User: Here are a target, an ABM domain-containing protein from Pseudomonas furukawaii, and a nanobody designed against it.

Target: MARFRVRAEYLEELLLLLAELAERSRQEPGCLEYGYYQSVDDPLAFSSFESWRTPADEVAHWQATHVRQALVRVAPMLHAAPEIVRAARIA

Starting nanobody: EVQLVESGGGLVQAGGSLRLSCVASGIIFEDTFRAWYRQPPGNERDWVATIDNGEISDADSVKGRFTVSRDNAKNTLYLQMNSLEPEDTATYYCWDVLHDIWGQGTLVTVSS

Backbone model:
Amino acid sequence: MARFRVRAEYLEELLLLLAELAERSRQEPGCLEYGYYQSVDDPLAFSSFESWRTPADEVAHWQATHVRQALVRVAPMLHAAPEIVRAARIA
Amino acid sequence: EVQLVESGGGLVQAGGSLRLSCVASGIIFEDTFRAWYRQPPGNERDWVATIDNGEISDADSVKGRFTVSRDNAKNTLYLQMNSLEPEDTATYYCWDVLHDIWGQGTLVTVSS
């Protein structure tokens, strides 16, 4: 899961980037779920929900060219570095 | 375990230069995806530059003045900062993107 806030001038560009990134990421081996969500209270705030079959599939995701290219493109668009949280499903 | 340690910060006059180092320890493979961020007093961590193996991108505010380089034999990432301005005053952090690990930061103060 990632949480991040976009600079207002990049909102439309970010939405397109996230749509492309999500579509490509869902095609990766071991991707069970992958989505981006815009906060209902703050239109510049976003979260991701992702689940992977194995930890190795998540590592492969972070090493994938399409992910690295997206992370490089997004860096100037964000107010700060994204906050990343890894969790196991319990319910 | 992977750890990052930044060093090389200090007080420097405007127009001066500093070189920051980010030393990585632990089991780190050759794949390098790291970034420099800086946190000015009272502000959030702002992006400075990213290195993805051999490819570098940098923020417009530092373009032409800051250079990223690496020494894989020493597991070290460098940030060469030239033509420093008071606005460059911040704590500088190294981030290993793949492992989501941050260093403790090194303070750079640029006086006029």
């Amino acid at each position: 899961m990632a949480r991040f806030r976009v600079r207002a001038e990049y909102l439309e560009e970010l939405l397109l980037l996230l749509a492309e990134l999500a579509e490509r990421s869902r095609q990766e081996p071991g991707c069970l779920e992958y989505g981006y969500y815009q906060s209902v209270d703050d239109p510049l705030a976003f979260s991701s929900f992702e689940s992977w079959r194995t930890p190795a599939d998540e590592v492969a995701h972070w090493q994938a060219t399409h992910v690295r290219q997206a992370l490089v493109r997004v860096a100037p668009m964000l107010h700060a570095a994204p906050e990343i949280v890894r969790a196991a499903r319990i319910a | 375990e992977v750890q990052l340690v930044e060093s090389g910060g200090g007080l420097v006059q405007a127009g001066g230069s500093l070189r920051l180092s980010c030393v990585a320890s632990g089991i780190i493979f050759e794949d390098t995806f790291r970034a420099w961020y800086r946190q000015p007093p009272g502000n959030e961590r702002d992006w400075v530059a990213t290195i993805d193996n051999g490819e570098i991108s940098d923020a417009d505010s530092v373009k032409g003045r800051f250079t990223v380089s690496r020494d894989n034999a020493k597991n070290t990432l460098y940030l060469q900062m030239n033509s420093l301005e008071p606005e460059d005053t911040a704590t500088y952090y190294c981030w290993d993107v793949l492992h989501d690990i941050w260093g403790q930061g090194t303070l750079v103060t640029v006086s006029s």

How does the nanobody sit?

Advisor: Its structure, like every structure and outcome here, is predicted rather than measured. Numbering runs sequentially along each chain, not by an antibody scheme.

On the target's helical surface, Arg68 forms salt bridges with the nanobody's Asp31 (CDR1) and Asp52 (CDR2). Phe33 of CDR1 lies against target Arg68, Leu71 and Val72. In CDR3, Leu98 meets target Trp62, Trp95 covers Pro82 and the strand residue Ile84, and Asp100 also touches Ile84.

The framework joins in: Trp47 rests on target Ala75 and Pro76, Tyr37 and Trp102 on Ala81, and Glu44 on Ala80, while Asp46 pairs with target Arg7.

User: What happens on swapping the nanobody's aspartate 52 to alanine?

Advisor: Predicted affinity is much lower, and the mutant has no reliable placement. Alanine cannot make the salt bridge to target Arg68, which may matter in this arrangement. The starting design stays.

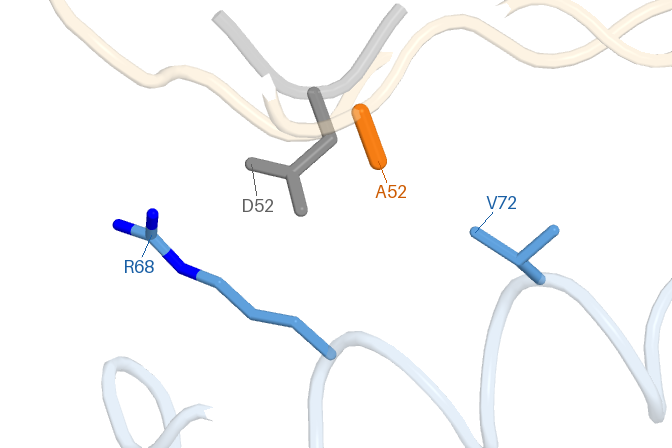
Aspartate 52 to alanine near target Arg68 and Val72, with the old side chain gray, the new one orange and target residues blue. Each close-up shows one of several predicted models, with close polar atoms joined by dashes; the discussion ignores those that don't recur across predictions.

User: And aspartate 100 to serine, in CDR3?

Advisor: That is a predicted loss. Serine keeps the contact with target Ile84 and adds a hydrogen bond to its backbone. Elsewhere, binder Trp95 reaches Ala81 and Val97 reaches Leu71, while Glu44 leaves Ala80. These contacts don't readily explain the decline, and the swap is dropped.

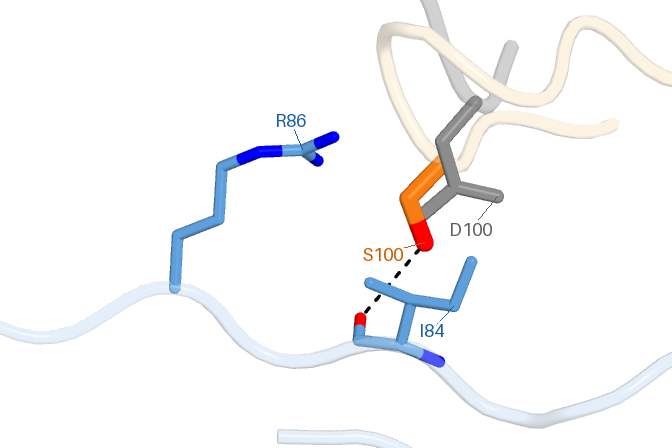
Aspartate 100 to serine, with target Ile84 and Arg86.

User: What about threonine 50 to tryptophan, leucine 98 to serine and aspartate 100 to leucine together?

Advisor: The predicted effect is strongly negative, leaving the binding mode uncertain. The mutant adds bulk in CDR2, where Thr50 grazed target Val72, removes the leucine against Trp62, and takes away a charge beside Ile84. Any of these could be responsible.

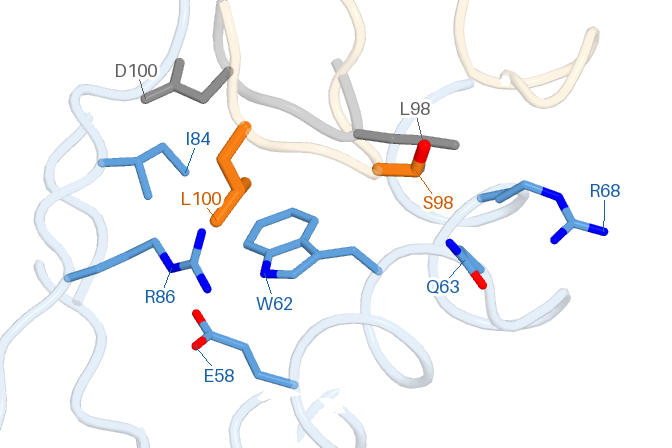
Aspartate 100 to leucine and leucine 98 to serine, with target Trp62, Ile84 and Arg86.

User: Aspartate 100 to tryptophan, alone?

Advisor: It is predicted to be highly deleterious, and no dependable pose emerges. A large ring may not fit where the short aspartate met target Ile84.

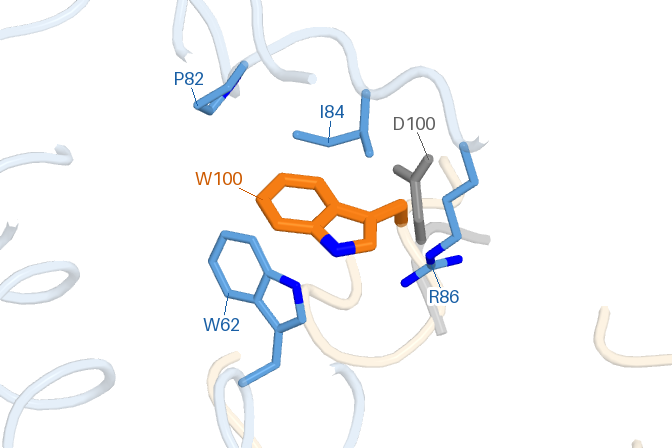
Aspartate 100 to tryptophan, with target Pro82, Ile84 and Arg86.

User: How do valine 97 to methionine and leucine 98 to arginine fare?

Advisor: The pair is predicted to destabilize the complex greatly, and its geometry is unresolved. Val97 lightly touched target Trp62 and Leu71, and Leu98 lay against Trp62. Both CDR3 side chains grow longer and one gains a charge, but their effects can't be separated.

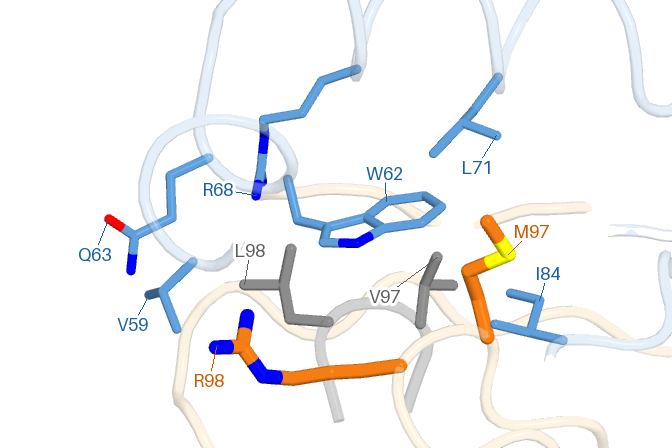
Valine 97 to methionine and leucine 98 to arginine, with target Trp62 and Leu71.

User: Phenylalanine 33 to tyrosine with threonine 50 to proline?

Advisor: A large predicted loss, without a trustworthy pose. Tyrosine adds a hydroxyl to the ring that touched target Arg68, Leu71 and Val72, while proline restricts the backbone and removes its amide hydrogen. Either could disturb the fit.

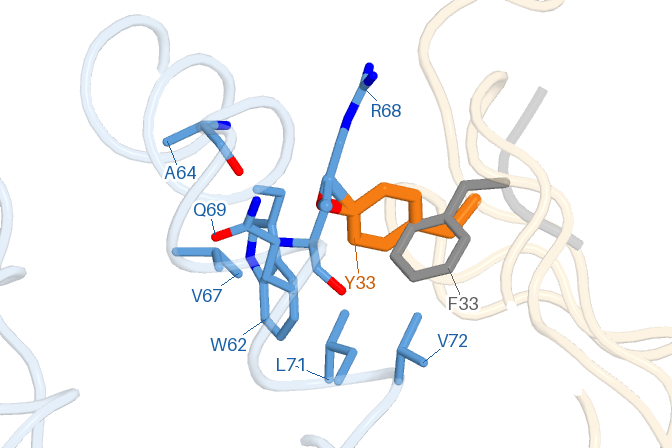
Phenylalanine 33 to tyrosine, with target Arg68, Leu71 and Val72.

User: And threonine 50 to lysine?

Advisor: Predicted affinity is far lower, and the nanobody can't be placed with confidence. A long, charged side chain probably suits the spot beside the target's nonpolar Val72 poorly. The start remains the best design so far.

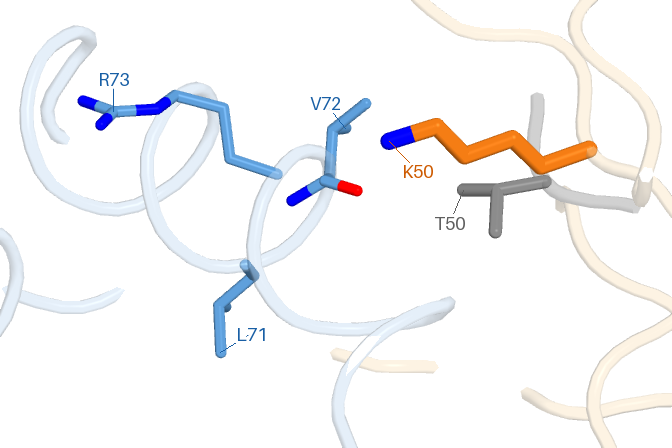
Threonine 50 to lysine, overlaid on the earlier pose, with target Leu71, Val72 and Arg73.

User: What about phenylalanine 33 to alanine, aspartate 52 to alanine and leucine 98 to arginine?

Advisor: This mutant is a predicted gain and becomes the best design so far. The pose shifts. Ala33 only brushes target Leu71, and Ala52 touches Arg68 without a salt bridge. Arg98 keeps the Trp62 contact and pairs with target Glu58, though it also lies against the like-charged Arg86.

In CDR2, Thr50 settles onto target Val72, Asn53 onto Arg68 and Glu55 onto Gln69, while the framework's contacts with Ala80 and Arg7 disappear. Two of these swaps appeared in losing mutants, so context seems to matter. Removing the phenylalanine ring may permit the shift, but no mutant isolates that.

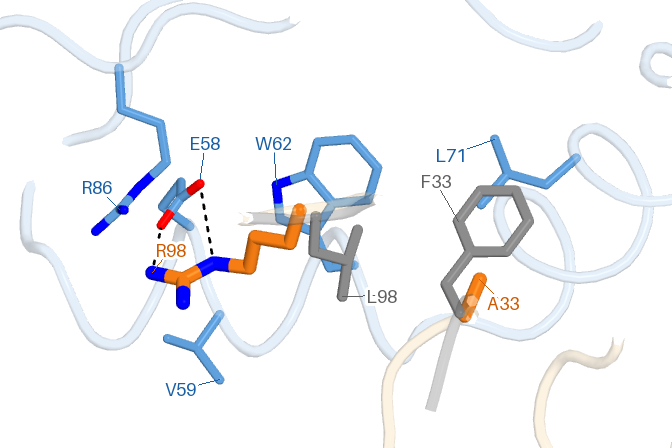
Leucine 98 to arginine and phenylalanine 33 to alanine, the old binder overlaid on the new pose, with target Glu58, Trp62, Leu71 and Arg86.

User: From there, alanine 52 to glutamate, histidine 99 to tyrosine and aspartate 100 to leucine?

Advisor: Together they are predicted to be very deleterious, with no credible pose. Ala52 sat against target Arg68, His99 skimmed Arg86, and Asp100 in the shifted pose hydrogen-bonded to the Ile84 backbone. Offering Arg68 an acid again doesn't rescue this combination, and the cause is unclear.

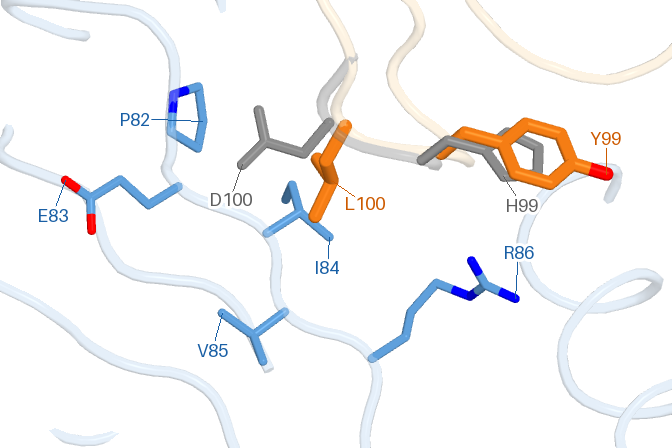
Histidine 99 to tyrosine and aspartate 100 to leucine, overlaid on the earlier pose, with target Ile84 and Arg86.

User: Asparagine 53 to aspartate, glutamate 55 to arginine and aspartate 100 to tyrosine?

Advisor: The predicted effect is sharply negative, and the placement is doubtful. Asn53 touched target Arg68, and Glu55 touched Gln69 and Val72. The mutant rearranges those CDR2 charges while putting a ring beside Ile84. That echoes the tryptophan at 100, though blame can't be assigned.

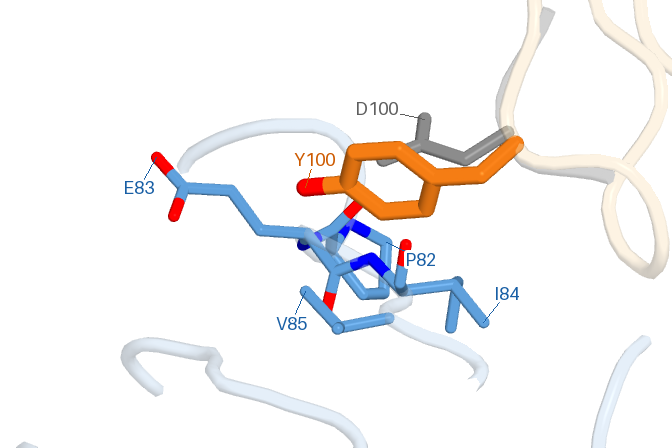
Aspartate 100 to tyrosine, overlaid on the earlier pose, with target Pro82 through Val85.

User: Aspartate 31 to alanine, threonine 32 to serine and alanine 52 to proline?

Advisor: Predicted affinity falls steeply, and no pose is convincing. CDR1 loses the acid that grazed target Gln63 and a methyl group from the threonine against Trp62, while proline stiffens CDR2 beside Arg68. Their separate costs are unknown.

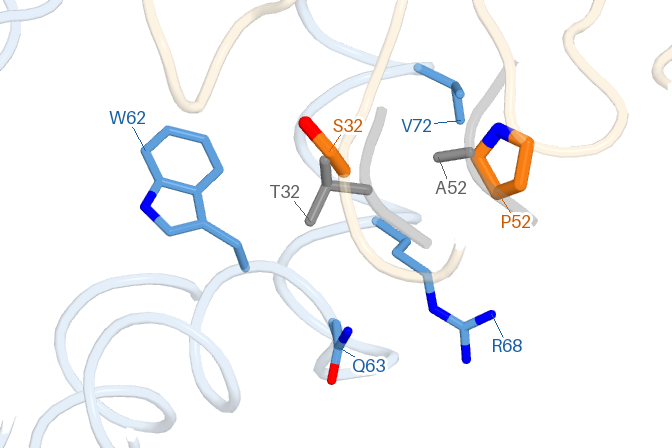
Alanine 52 to proline and threonine 32 to serine, overlaid on the earlier pose, with target Trp62 and Arg68.

User: What does glutamate 55 to tyrosine do?

Advisor: It is predicted to stabilize the complex and is carried forward. Glutamate touched target Gln69 and Val72. Tyrosine keeps both, extends to Thr65 and Arg68, and hydrogen-bonds to Gln69. A broad ring with a polar tip plausibly suits this partly polar, partly greasy helix face.

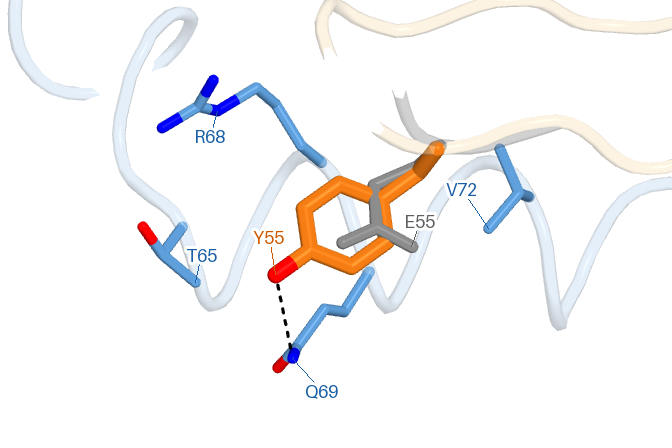
Glutamate 55 to tyrosine, with target Thr65, Arg68, Gln69 and Val72.

User: And aspartate 100 to serine on this background?

Advisor: Here it is predicted to be about neutral, so aspartate stays. Serine touches target Ile84 but loses the backbone hydrogen bond. The same swap earlier gained such a bond and fared worse, so that bond alone doesn't account for this position's preferences.

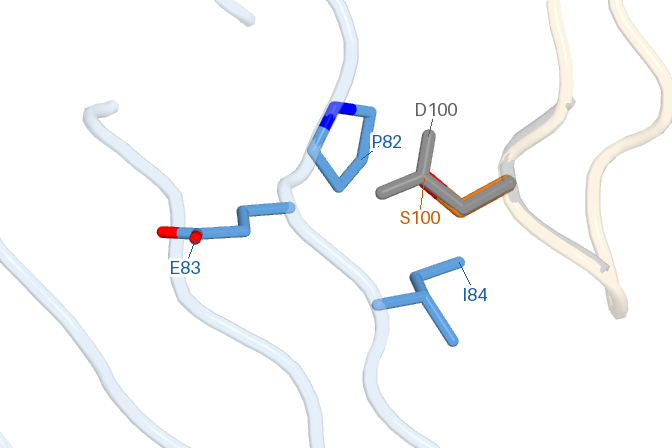
Aspartate 100 to serine, with target Pro82, Glu83 and Ile84.

User: Glutamate 30 to arginine, aspartate 31 to lysine and serine 57 to glycine?

Advisor: A heavy predicted loss follows, with the pose left uncertain. Both CDR1 acids lightly touched target Gln63, and Glu30 also Val59. Making them positive might repel target Arg68. Glycine also strips the side chain from Ser57 in CDR2, which hydrogen-bonded to the Val72 backbone, so either region could be responsible.

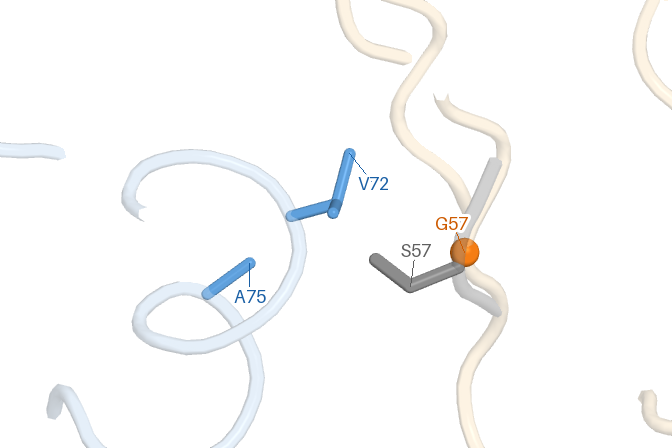
Serine 57 to glycine, overlaid on the earlier pose, with target Val72 and Ala75.

User: Asparagine 53 to glycine with serine 57 to asparagine?

Advisor: The pair is predicted to be beneficial, giving a new best design so far. Asn57 retains serine's contact and hydrogen bond with target Val72. Position 53 gives up a backbone hydrogen bond to target Arg68 and now just skims it, while binder Asp31 gains both a backbone hydrogen bond and a salt bridge to that arginine. Glycine may make room for this exchange, though neither swap appears alone.

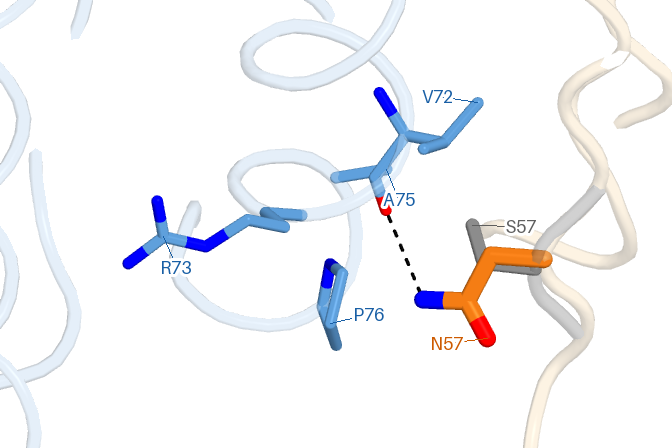
Serine 57 to asparagine, with target Val72, Arg73, Ala75 and Pro76.

User: Threonine 50 to alanine?

Advisor: Predicted affinity is lower, so threonine is kept. It rested against target Val72, which alanine hardly reaches. Taken with the lysine mutant, this suggests a preference for a compact side chain just big enough to fill the gap.

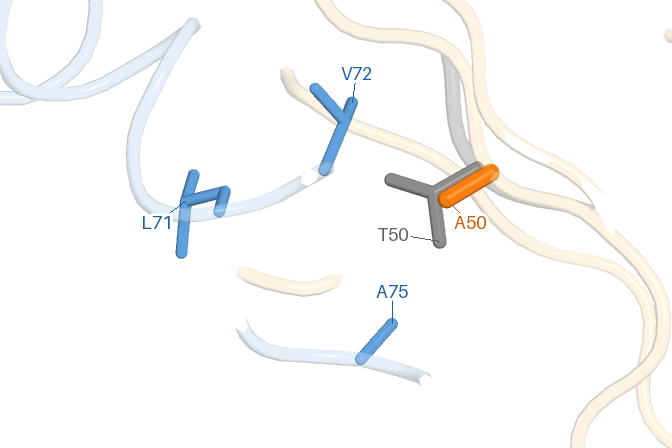
Threonine 50 to alanine, with target Leu71, Val72 and Ala75.

User: Aspartate 100 to valine?

Advisor: This is predicted to destabilize the complex markedly. Valine still touches target Ile84, but the backbone hydrogen bond goes, and binder Arg98 loses its Glu58 salt bridge and its Arg86 contact. Since serine gave up the hydrogen bond at little cost, the disturbance of Arg98 may matter more.

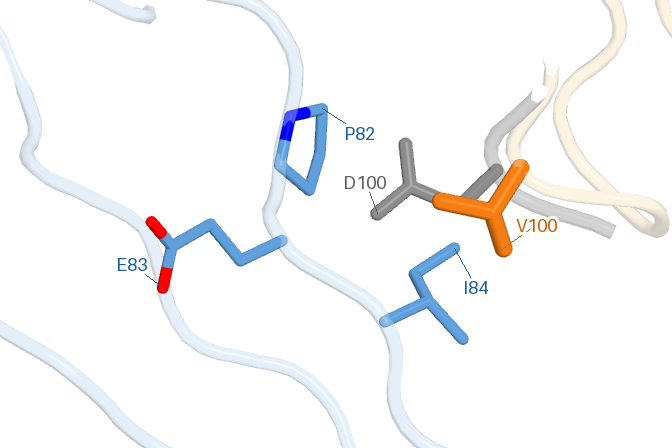
Aspartate 100 to valine, with target Pro82, Glu83 and Ile84.

User: Alanine 52 to valine with glycine 53 to alanine?

Advisor: The predicted effect is strongly negative, and no reliable arrangement is found. Both swaps add bulk beside target Arg68, which Ala52 touched and Gly53 grazed. Crowding or lost backbone freedom could explain it.

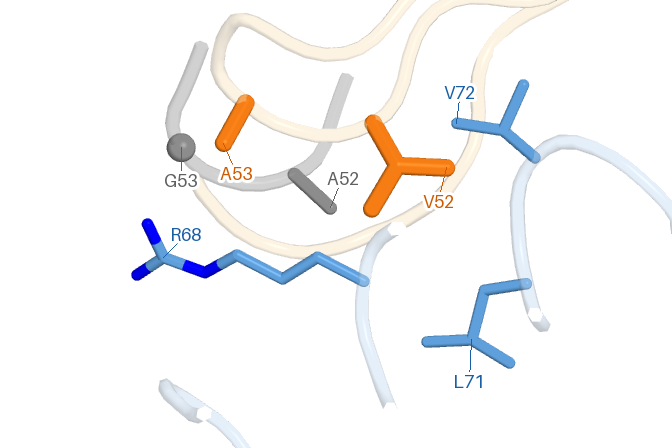
Alanine 52 to valine and glycine 53 to alanine, with target Arg68, Leu71 and Val72.

User: Which design comes out best overall?

Advisor: The one combining phenylalanine 33 to alanine, aspartate 52 to alanine, asparagine 53 to glycine, glutamate 55 to tyrosine, serine 57 to asparagine and leucine 98 to arginine. Its predicted affinity is far higher than the start's, and its interface is modelled with confidence.

Final nanobody: EVQLVESGGGLVQAGGSLRLSCVASGIIFEDTARAWYRQPPGNERDWVATIAGGYINDADSVKGRFTVSRDNAKNTLYLQMNSLEPEDTATYYCWDVRHDIWGQGTLVTVSS

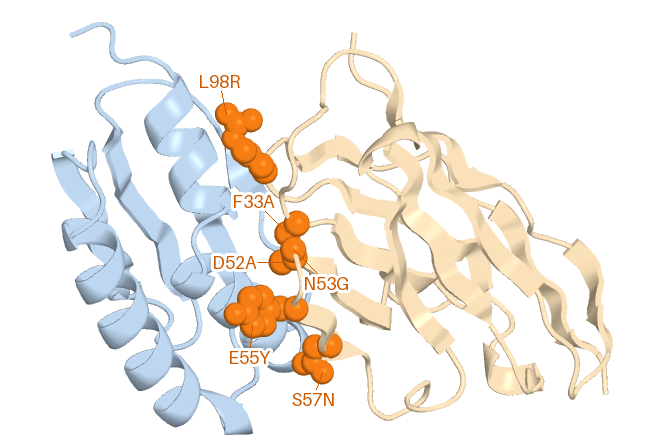
The whole final complex, target pale blue and nanobody pale orange, with side chains that differ from the start as orange spheres.

User: So what does this target want from a binder?

Advisor: Around target Arg68, the predictions favor an acid at binder position 31, small residues at 33, 52 and 53, and tyrosine at 55 spread across the helix. Target Val72 suits compact threonine at 50 and a hydrogen-bonding residue such as asparagine at 57. Target Trp62 is covered by binder Thr32, Val97 and Arg98, the last pairing with target Glu58. Position 100, beside target Ile84, favors a short polar side chain, with aspartate the safest. The binder's aromatic Tyr37, Trp47, Trp95 and Trp102 cover target Ala75, Pro76, Ala81 and Pro82 between them, though no mutant tests them.

The predictions disfavor greasy or aromatic residues at 100, and lysine or alanine at 50. Less certainly, since these swaps come in groups, they disfavor positive charges at 30 and 31 and extra bulk at 52 and 53. Alanine at 52 is favored only alongside the swaps at 33 and 98, so those three are best kept together.